The target is an XRE family transcriptional regulator from Dyadobacter.

Target sequence: MGLAIWGFQKAAKFVKSLKNKHTMTDFGSNFRKLREWAGLSQEALGASLNVSASVINRIENNKRRLDIQILQNLANALQLDVALVVAVMFKGKSALPKQRAEKALPVPA

Starting minibinder sequence: QSSSSSSRRRIIKIILLVALEDTPPEIKDEGDFIEYYSEYLYQFNINISTDELRRFIRENPELWRAFERYLRRQ

Computed backbone of the complex, before any changes:
């Protein structure tokens, strides 16, 4: 470890302070908004993601963290660019087009 | 099975780019940046060491340029 003890303690307090001050984005709420925009029940989305409806419910209520596999599977199931899915998780419905048929972001090769 | 590692790296890159748009002004150097975004990725259930994250960012010039633009605004 190249950091002094004071420097390490400062870094840990710094990150904790930022986490408290910048309350985590409500990923569960935004996940739910995406599901509702797609017109899917928790059961139907769970089937598409190969998880139970209970898992979907826990994600939407912030009782379970998102992970990369769920994000990837969600993008595939909804036929959306994963970049759009991530943008929705951070920004909510404002990142979505008003109509489902429009792609928001192309994926570069 | 194919491309899952590539897809994982792409999603991590996207998460960091979107999150960087709202980087707190308290982030003032590379060390702060690495510590903050290691914790940020943990919230997506991504365990990445600070050394791994540093290498990842250095391997992705788009991320490094975005961070440099952030620092110039400070």
């Amino acid at each position: 470890m190249g950091l002094a003890i004071w420097g390490f303690q400062k870094a840990a307090k710094f990150v904790k302070s930022l986490k408290n001050k910048h309350t985590m984005t409500d990923f569960g709420s935004n996940f739910r908004k995406l599901r509702e925009w797609a017109g899917l029940s928790q059961e139907a989305l769970g089937a598409s993601l190969n998880v139970s409806a209970s898992v979907i419910n826990r994600i939407e209520n912030n009782k379970r963290r998102l992970d990369i596999q769920i994000l990837q599977n969600l993008a595939n199931a909804l036929q959306l660019d994963v970049a759009l899915v991530v943008a929705v998780m951070f920004k909510g419905k404002s990142a979505l087009p008003k109509q489902r048929a429009e792609k928001a972001l192309p994926v570069p090769a | 099975q194919s491309s899952s590692s590539s897809s994982r790296r792409r999603i991590i890159k996207i998460i960091l780019l979107v999150a960087l748009e709202d980087t707190p002004p308290e982030i003032k150097d590379e060390g702060d940046f690495i510590e903050y975004y290691s914790e940020y990725l943990y919230q997506f259930n991504i365990n990445i060491s600070t050394d791994e994250l540093r290498r990842f960012i250095r391997e992705n010039p788009e991320l490094w340029r975005a961070f440099e633009r952030y620092l110039r605004r400070q």

All structures here, and the effects of all mutations, are computed predictions rather than measurements.

The first variant changes Arg8 to Val and Ile14 to Phe, both in the binder's first helix, and is predicted to bind more weakly than the starting design. Arg8 lies against target Ile68, which the shorter valine hardly reaches. Phe14 keeps the isoleucine's contacts with target Ala83 and Val86 and adds Val82, but a rigid ring may fit these small side chains less well. Either mutation could be responsible, and the starting design remains the incumbent, the best design so far.

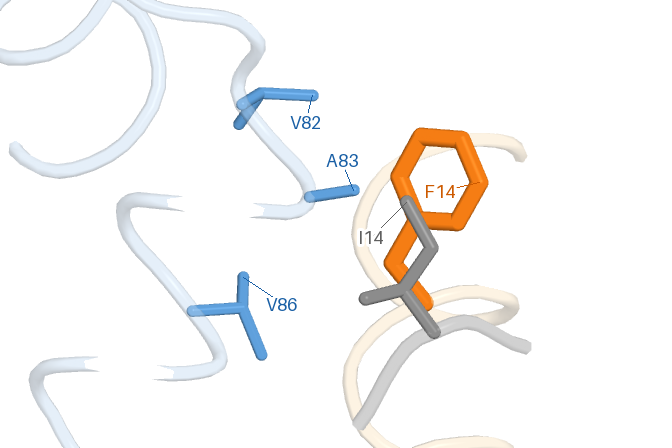
Ile14 to Phe beside target Val82, Ala83 and Val86, with the old side chain in gray, the new one in orange and target residues in blue. These views use one predicted model apiece and draw its polar contacts as dashes; only those that persist from model to model count as bonds in the text.

Changing Asp22 to Gln in the first helix and Asn47 to Tyr in a loop strengthens the modelled interaction. Neither original residue has a lasting contact with the target. The longer, uncharged Gln22 reaches target Phe90, while Tyr47 forms a hydrogen bond to target Arg65. Binder Glu26 also gains a hydrogen bond to target His22. Putting two idle positions to work plausibly explains the gain, though their shares cannot be separated. This variant becomes the incumbent.

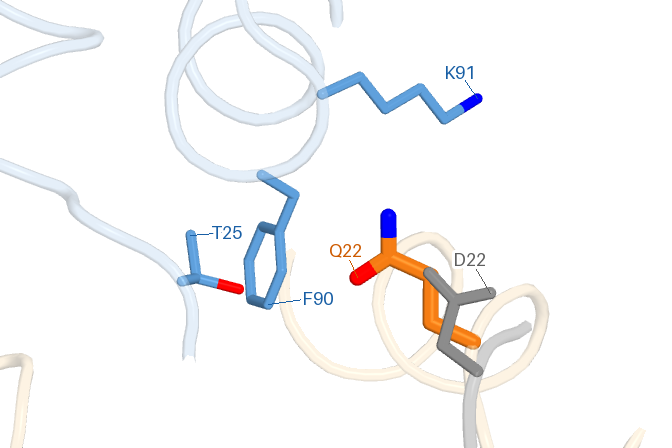
Asp22 to Gln, with target Thr25, Phe90 and Lys91.

With Arg10 to Tyr and Pro24 to Gln, predicted binding is about the same. In the first helix, a salt bridge to target Asp81 gives way to tyrosine packing against target Val82. In the following loop, Gln24 loses the proline's contact with target His22. The binder shifts, gaining contacts along its first helix and losing those of Glu26 with target Leu18 and His22. These exchanges may roughly cancel, and the incumbent stays.

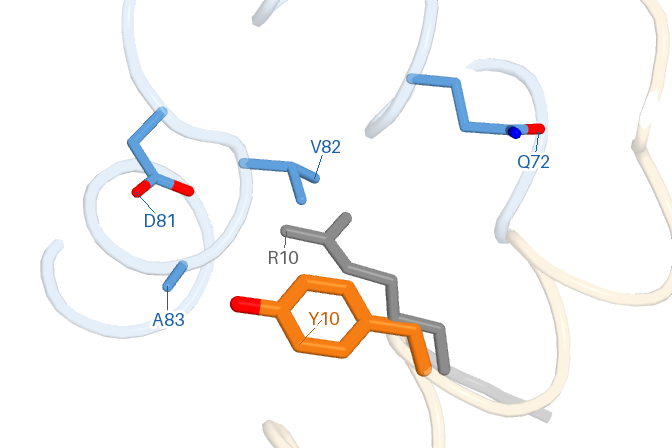
Arg10 to Tyr, with target Gln72, Asp81, Val82 and Ala83.

A variant carrying Gln22 to Asn and Phe44 to Gln is predicted to bind far more weakly. Phe44, in the second helix, sits among target Phe27, Leu66, Leu71 and Phe90, a hydrophobic pocket well suited to an aromatic ring. The polar glutamine only grazes Phe27, Leu66 and neighboring Asp67. Asn22, one carbon shorter than its predecessor, loses target Phe90, and the binder moves. Emptying the pocket is the likelier main cause, although both losses may count. Neither mutation is kept.

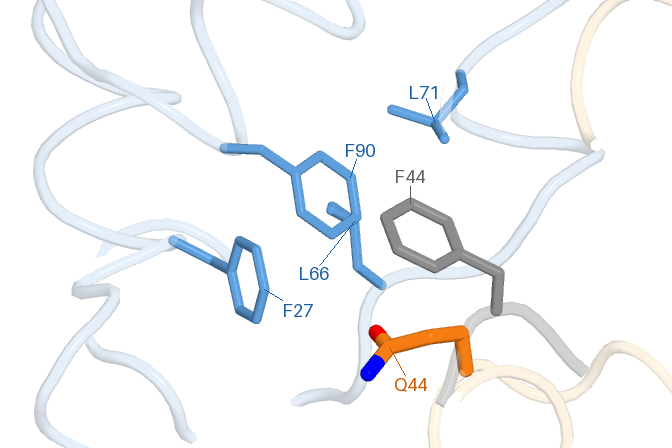
Phe44 to Gln, with target Phe27, Leu66, Leu71 and Phe90.

Next come Asp32 to Glu and Tyr40 to Ile, both in the second helix, and the modelled interaction gets stronger. The longer Glu32 retains the contact with target Phe14 and adds target Ala11. Ile40 keeps target Phe90 but gives up the tyrosine's contact with target Phe27. A compact side chain without a hydroxyl may sit more comfortably against Phe90, or the added reach at position 32 may matter more. Both mutations pass into the new incumbent.

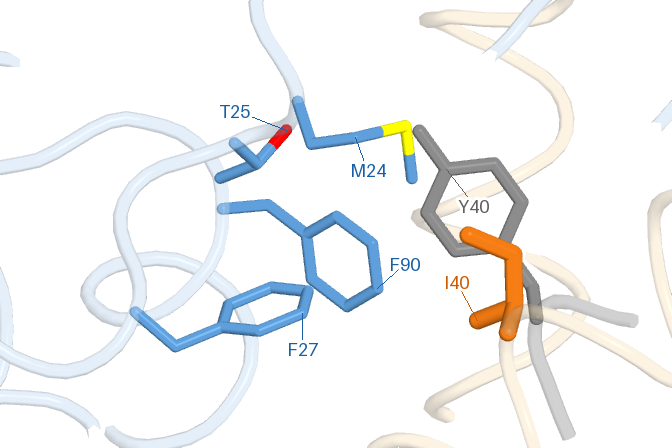
Tyr40 to Ile, with target Met24, Thr25, Phe27 and Phe90.

Combining Arg8 to Asp, Ile27 to Trp and Phe44 to Glu makes the modelled interaction much weaker. The model finds no reliable placement for this binder, so its new contacts cannot be read. In the incumbent, Arg8 touches target Ile68, the loop residue Ile27 touches target Leu18, and Phe44 fills the hydrophobic pocket. Burying a carboxylate in that pocket should be costly, which fits the earlier result with glutamine, but the other two mutations may contribute. The variant is discarded.

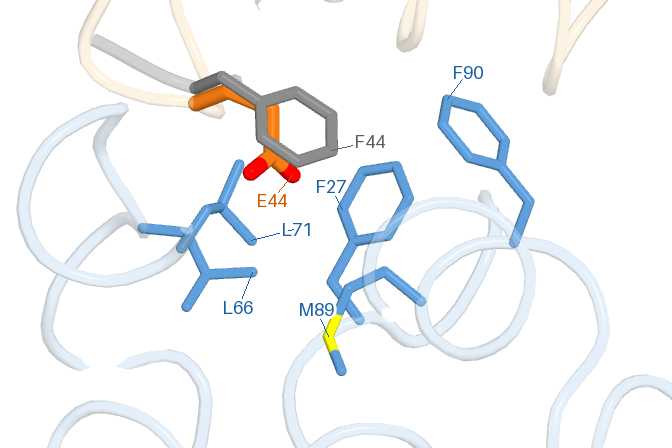
Phe44 to Glu, laid onto the incumbent's pose, with target Phe27, Leu66, Leu71, Met89 and Phe90.

Arg8 to Glu together with Glu26 to Pro leaves predicted binding essentially unchanged. Glu8 still rests on target Ile68, suggesting that this contact uses the side chain's carbon stem more than its charge. In the loop, Pro26 loses the glutamate's hydrogen bond to target His22 and its contact with Leu18, and only brushes target Phe14. Binder Pro25 and Tyr36 pick up Leu18, perhaps in compensation. The incumbent is retained.

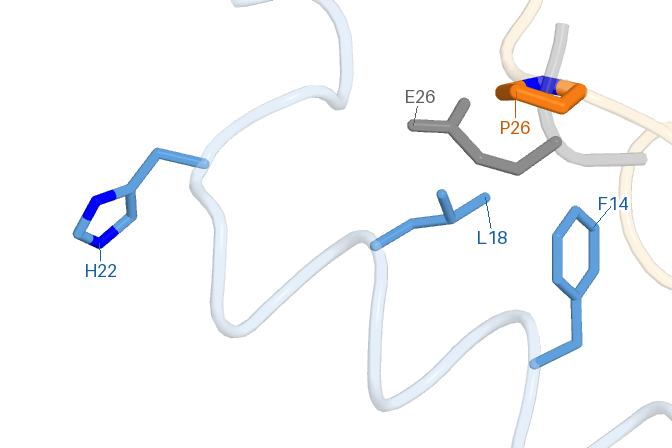
Glu26 to Pro, with target Phe14, Leu18 and His22.

The variant with Ile14 to Val and Pro24 to Tyr is predicted to bind more weakly. Val14 still meets target Ala83 and Val86, though with one carbon fewer. Tyr24 has no stable contact where proline lay against target Leu18. The binder shifts, and its loop residues Glu26 and Ile27 also leave Leu18. Thinner packing in the helix or a disturbed loop could explain the decline, and both mutations are dropped.

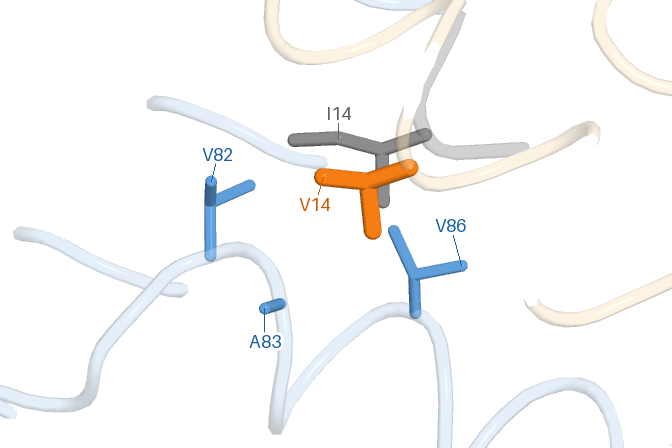
Ile14 to Val, with target Val82, Ala83 and Val86.

Changing Ile14 to Leu and Ile27 to Val has little effect on the modelled interaction. Leucine preserves the size and hydrophobic character of isoleucine, covering target Ala83 and Val86 and also reaching Val82. Val27 trades target Leu18 for target Phe14, while binder Glu32 and Glu35 lose contacts with that same stretch of the target. These conservative mutations appear tolerated, but the incumbent stands.

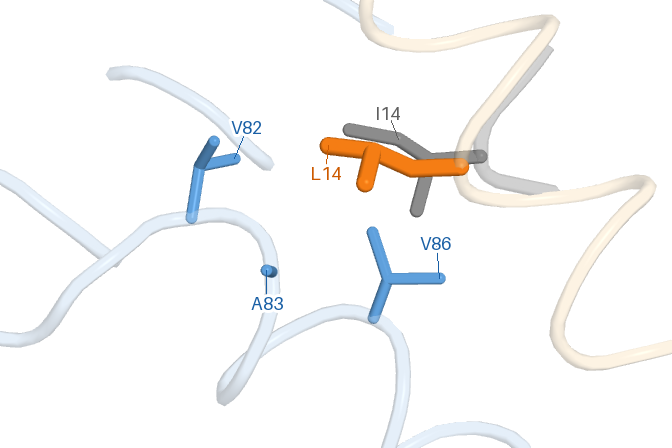
Ile14 to Leu, with target Val82, Ala83 and Val86.

Three mutations in the second helix, Glu32 to Ala, Glu39 to Phe and Tyr42 to Trp, give about the same predicted binding. Ala32 no longer reaches target Ala11 and Phe14. Phe39 exchanges a salt bridge to target Lys19 for packing on target Ala12 and Val15. Trp42 preserves the packing and backbone hydrogen bond with target Arg65 and adds target Phe8. New hydrophobic contacts may offset the losses, and none of the three is adopted.

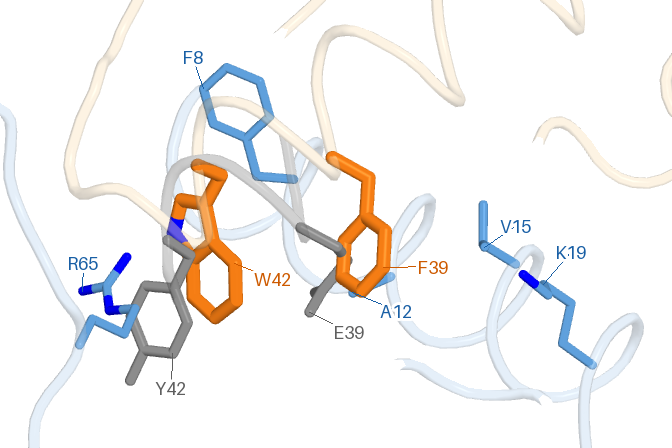
Glu39 to Phe and Tyr42 to Trp, with target Phe8, Ala12, Val15, Lys19 and Arg65.

When Pro24 to Glu is paired with Glu32 to Trp, the modelled interaction gets weaker. Despite its bulk, Trp32 touches the same target residues as the glutamate, Ala11 and Phe14. Glu24 loses target Leu18, as do binder Glu26 and Ile27. Proline restricts the backbone and may help hold this loop in shape. Its earlier replacement by glutamine came at no net cost, however, so it cannot be called essential. The incumbent remains.

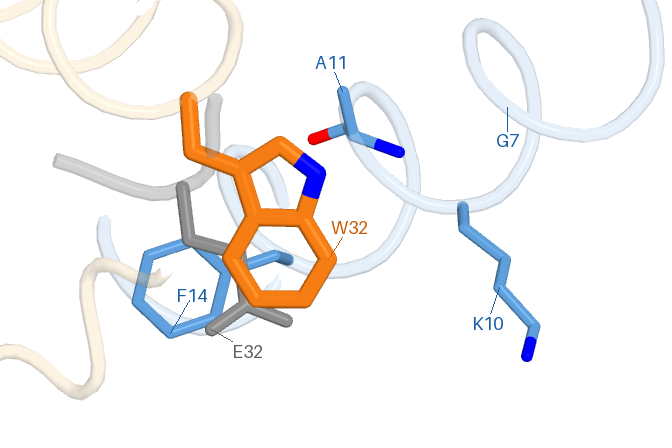
Glu32 to Trp, with target Gly7, Lys10, Ala11 and Phe14.

A variant with Glu21 to Lys and Ile27 to Ala is predicted to bind about as tightly as the incumbent. Reversing the charge at position 21, in the first helix, removes a salt bridge to target Lys91. Ala27 touches target Phe14 instead of Leu18. The binder shifts, bringing its Gln22 against target Lys91 and its Glu39 against target Leu18. The salt bridge thus seems dispensable in this setting, but the mutations are not carried forward.

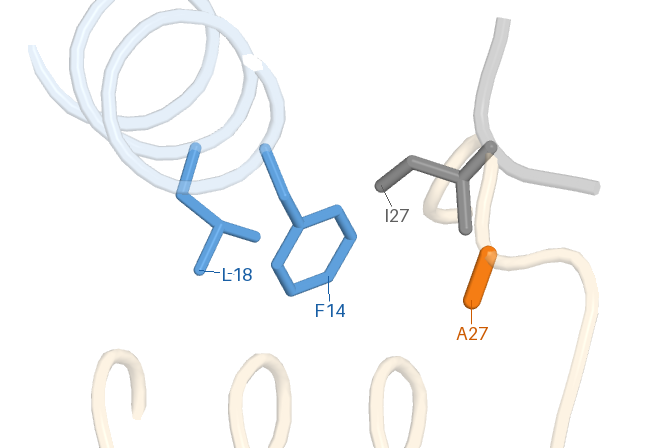
Ile27 to Ala, with target Phe14 and Leu18.

Ile14 to Leu, Glu39 to Asp and Gln43 to His together leave the modelled interaction much as it was. Leu14 again spans target Val82, Ala83 and Val86, although binder Val18 loses Val86. In the second helix, Asp39 keeps the negative charge and the salt bridge to target Lys19, and His43 lies against target Phe27 as the glutamine does. Each new residue does roughly its predecessor's job, and the incumbent holds.

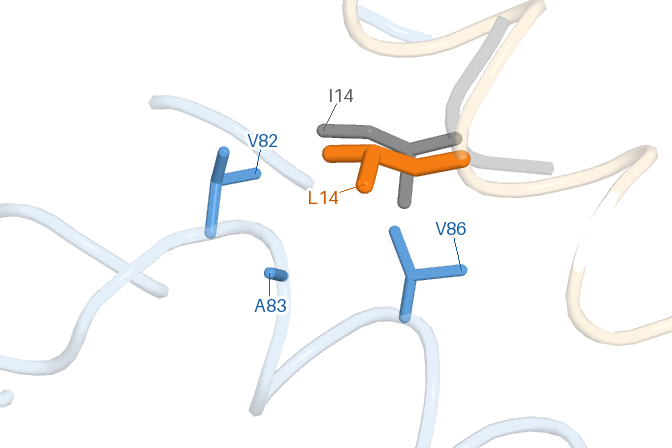
Ile14 to Leu in the variant with Asp39 and His43, beside target Val82, Ala83 and Val86.

With Ile15 to Val and Ile40 to Val, the binder is predicted to bind more weakly. Position 15, in the first helix, still touches target Val86 and Phe90, and position 40 still touches Phe90. Each side chain has lost a carbon, however, and both face the same aromatic ring. Looser packing around it is a reasonable inference, since a contact can persist while fitting less snugly. Both isoleucines stay.

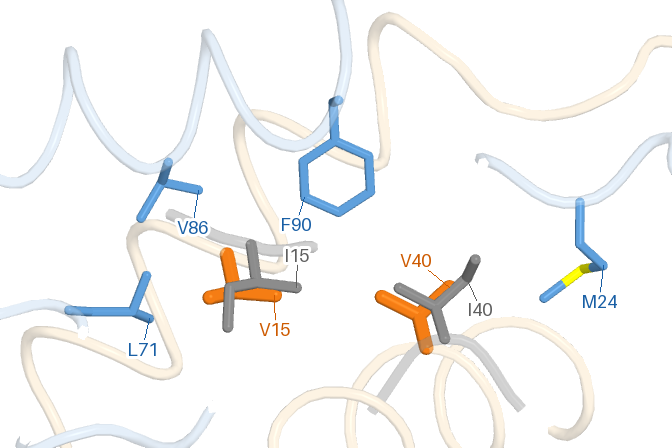
Ile15 to Val and Ile40 to Val, with target Met24, Leu71, Val86 and Phe90.

Pairing Ile14 to Leu with Gly31 to Asp makes no appreciable difference to predicted binding. Leu14 adds target Val82 to its contacts, while binder Val18 again loses target Val86. Position 31, in the second helix, only skims target Ala11 as either glycine or aspartate, so the new charge probably has little to act on. The incumbent is unchanged.

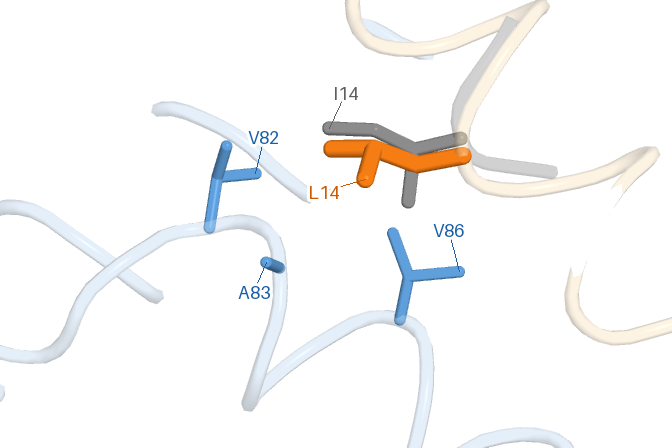
Ile14 to Leu in the variant with Asp31, beside target Val82, Ala83 and Val86.

Changing Ile11 to Lys and Thr50 to Val makes the modelled interaction far weaker. Ile11, in the first helix, packs against the hydrophobic target residues Ile68 and Val82. Lysine keeps Ile68 and forms a hydrogen bond to target Gln72, but loses Val82, and neighboring Arg10 loses its salt bridge to target Asp81. Val50, in the third helix, makes fuller contact with target Phe8 than threonine does. A charge on the hydrophobic face at position 11 is therefore the more plausible culprit, though it is not tested alone. The variant is set aside.

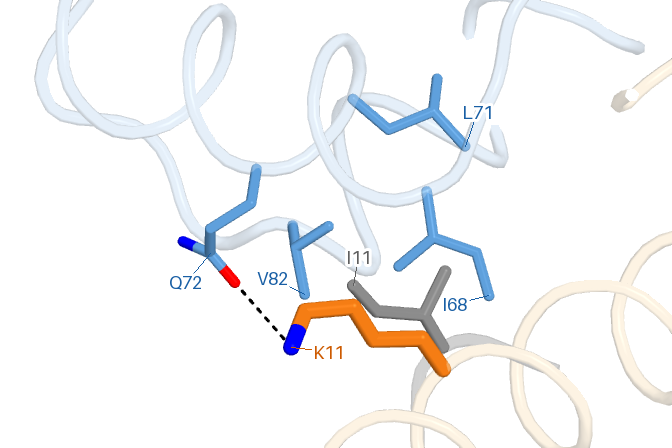
Ile11 to Lys, with target Ile68, Leu71, Gln72 and Val82.

For Gly31 to Ile with Tyr42 to Asp, predicted binding stays about level. Ile31 reaches target Phe8. Asp42 replaces the tyrosine's packing on target Arg65 with a salt bridge, and the backbone hydrogen bond survives, as it does with tryptophan. An arginine can partner either an aromatic ring or a carboxylate, which may explain this position's tolerance. The incumbent keeps its place.

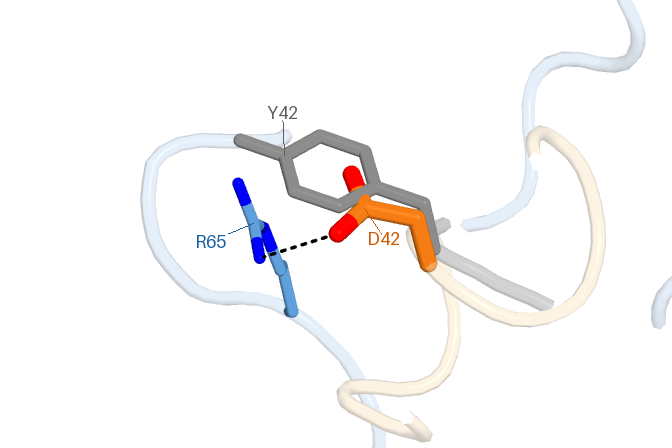
Tyr42 to Asp, with target Arg65.

The variant carrying Val18 to Asn, Gln43 to Lys and Leu71 to Met is predicted to bind more tightly. Val18 touches target Val86, Ala87 and Phe90, whereas the polar Asn18 retains only Phe90. Lys43 lies against target Phe27 as the glutamine does, and binder position 71, in the fourth helix, has no persistent target contact before or after. The contacts do not explain the gain, and no one mutation can be credited. All three enter the new incumbent.

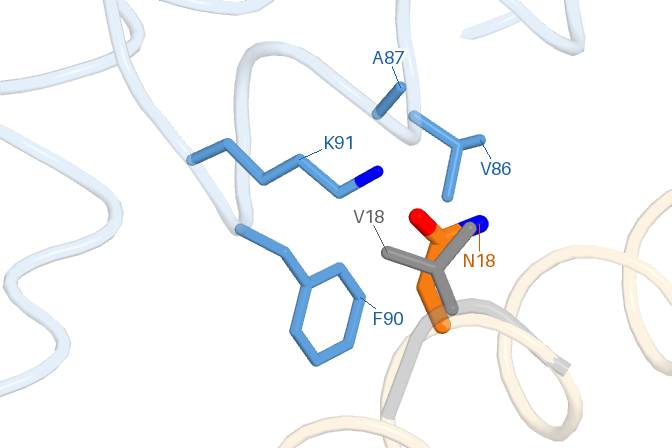
Val18 to Asn, with target Val86, Ala87, Phe90 and Lys91.

On this background, Arg8 to Glu with Ile14 to Leu leaves the modelled interaction about the same. Glu8 maintains the contact with target Ile68. Leu14 once more adds target Val82, while binder Ile15 loses target Val86. The packing seems redistributed rather than improved, and neither mutation is retained.

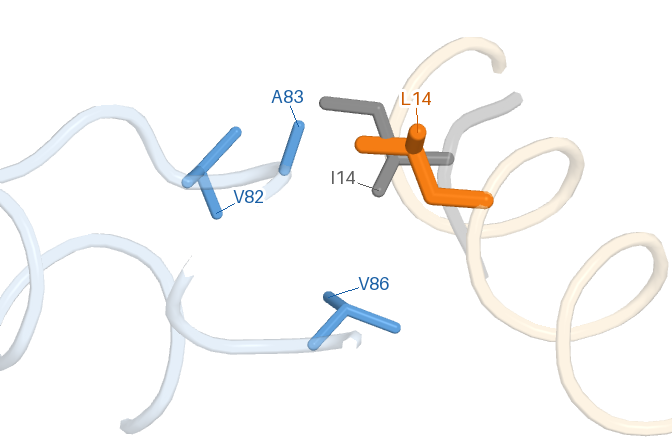
Ile14 to Leu in the variant with Glu8, beside target Val82, Ala83 and Val86.

The best design overall is this incumbent, which carries Val18 to Asn, Asp22 to Gln, Asp32 to Glu, Tyr40 to Ile, Gln43 to Lys, Asn47 to Tyr and Leu71 to Met. It is predicted to bind far more tightly than the starting design, and its interface is modelled with confidence.

Final sequence: QSSSSSSRRRIIKIILLNALEQTPPEIKDEGEFIEYYSEILYKFNIYISTDELRRFIRENPELWRAFERYMRRQ

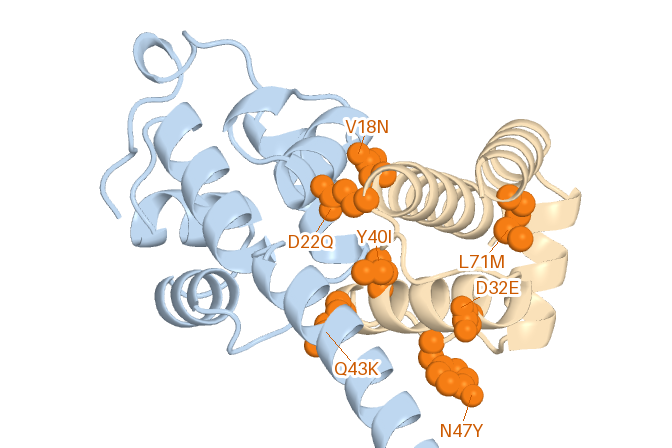
The final complex, with the target in pale blue, the binder in pale orange and side chains that differ from the start as orange spheres.

Against this target, the predictions favor a well-filled hydrophobic core, bearing in mind that every mutation was tried in company. Binder Phe44 occupies the pocket of target Phe27, Leu66, Leu71 and Phe90, and Ile11 covers target Ile68 and Val82. The largest predicted losses all involve a polar or charged residue at one of these two positions. Isoleucine is favored over valine at the pair 15 and 40, beside target Phe90. Position 14 suits isoleucine or leucine against target Ala83 and Val86, whereas valine and phenylalanine appear only in variants with weaker predicted binding.

Around that core, the predictions favor Gln22, which in the final model packs against target Phe90 and forms hydrogen bonds to its backbone and to target Thr25. Position 8 accepts a long side chain of either charge over target Ile68, position 42 accepts an aromatic or acidic partner for target Arg65, and proline is the safest choice at position 24, by target Leu18. The salt bridges from binder positions 10, 21 and 39 can each be traded for other contacts. What the predictions argue against is putting charge into the hydrophobic core or trimming its side chains.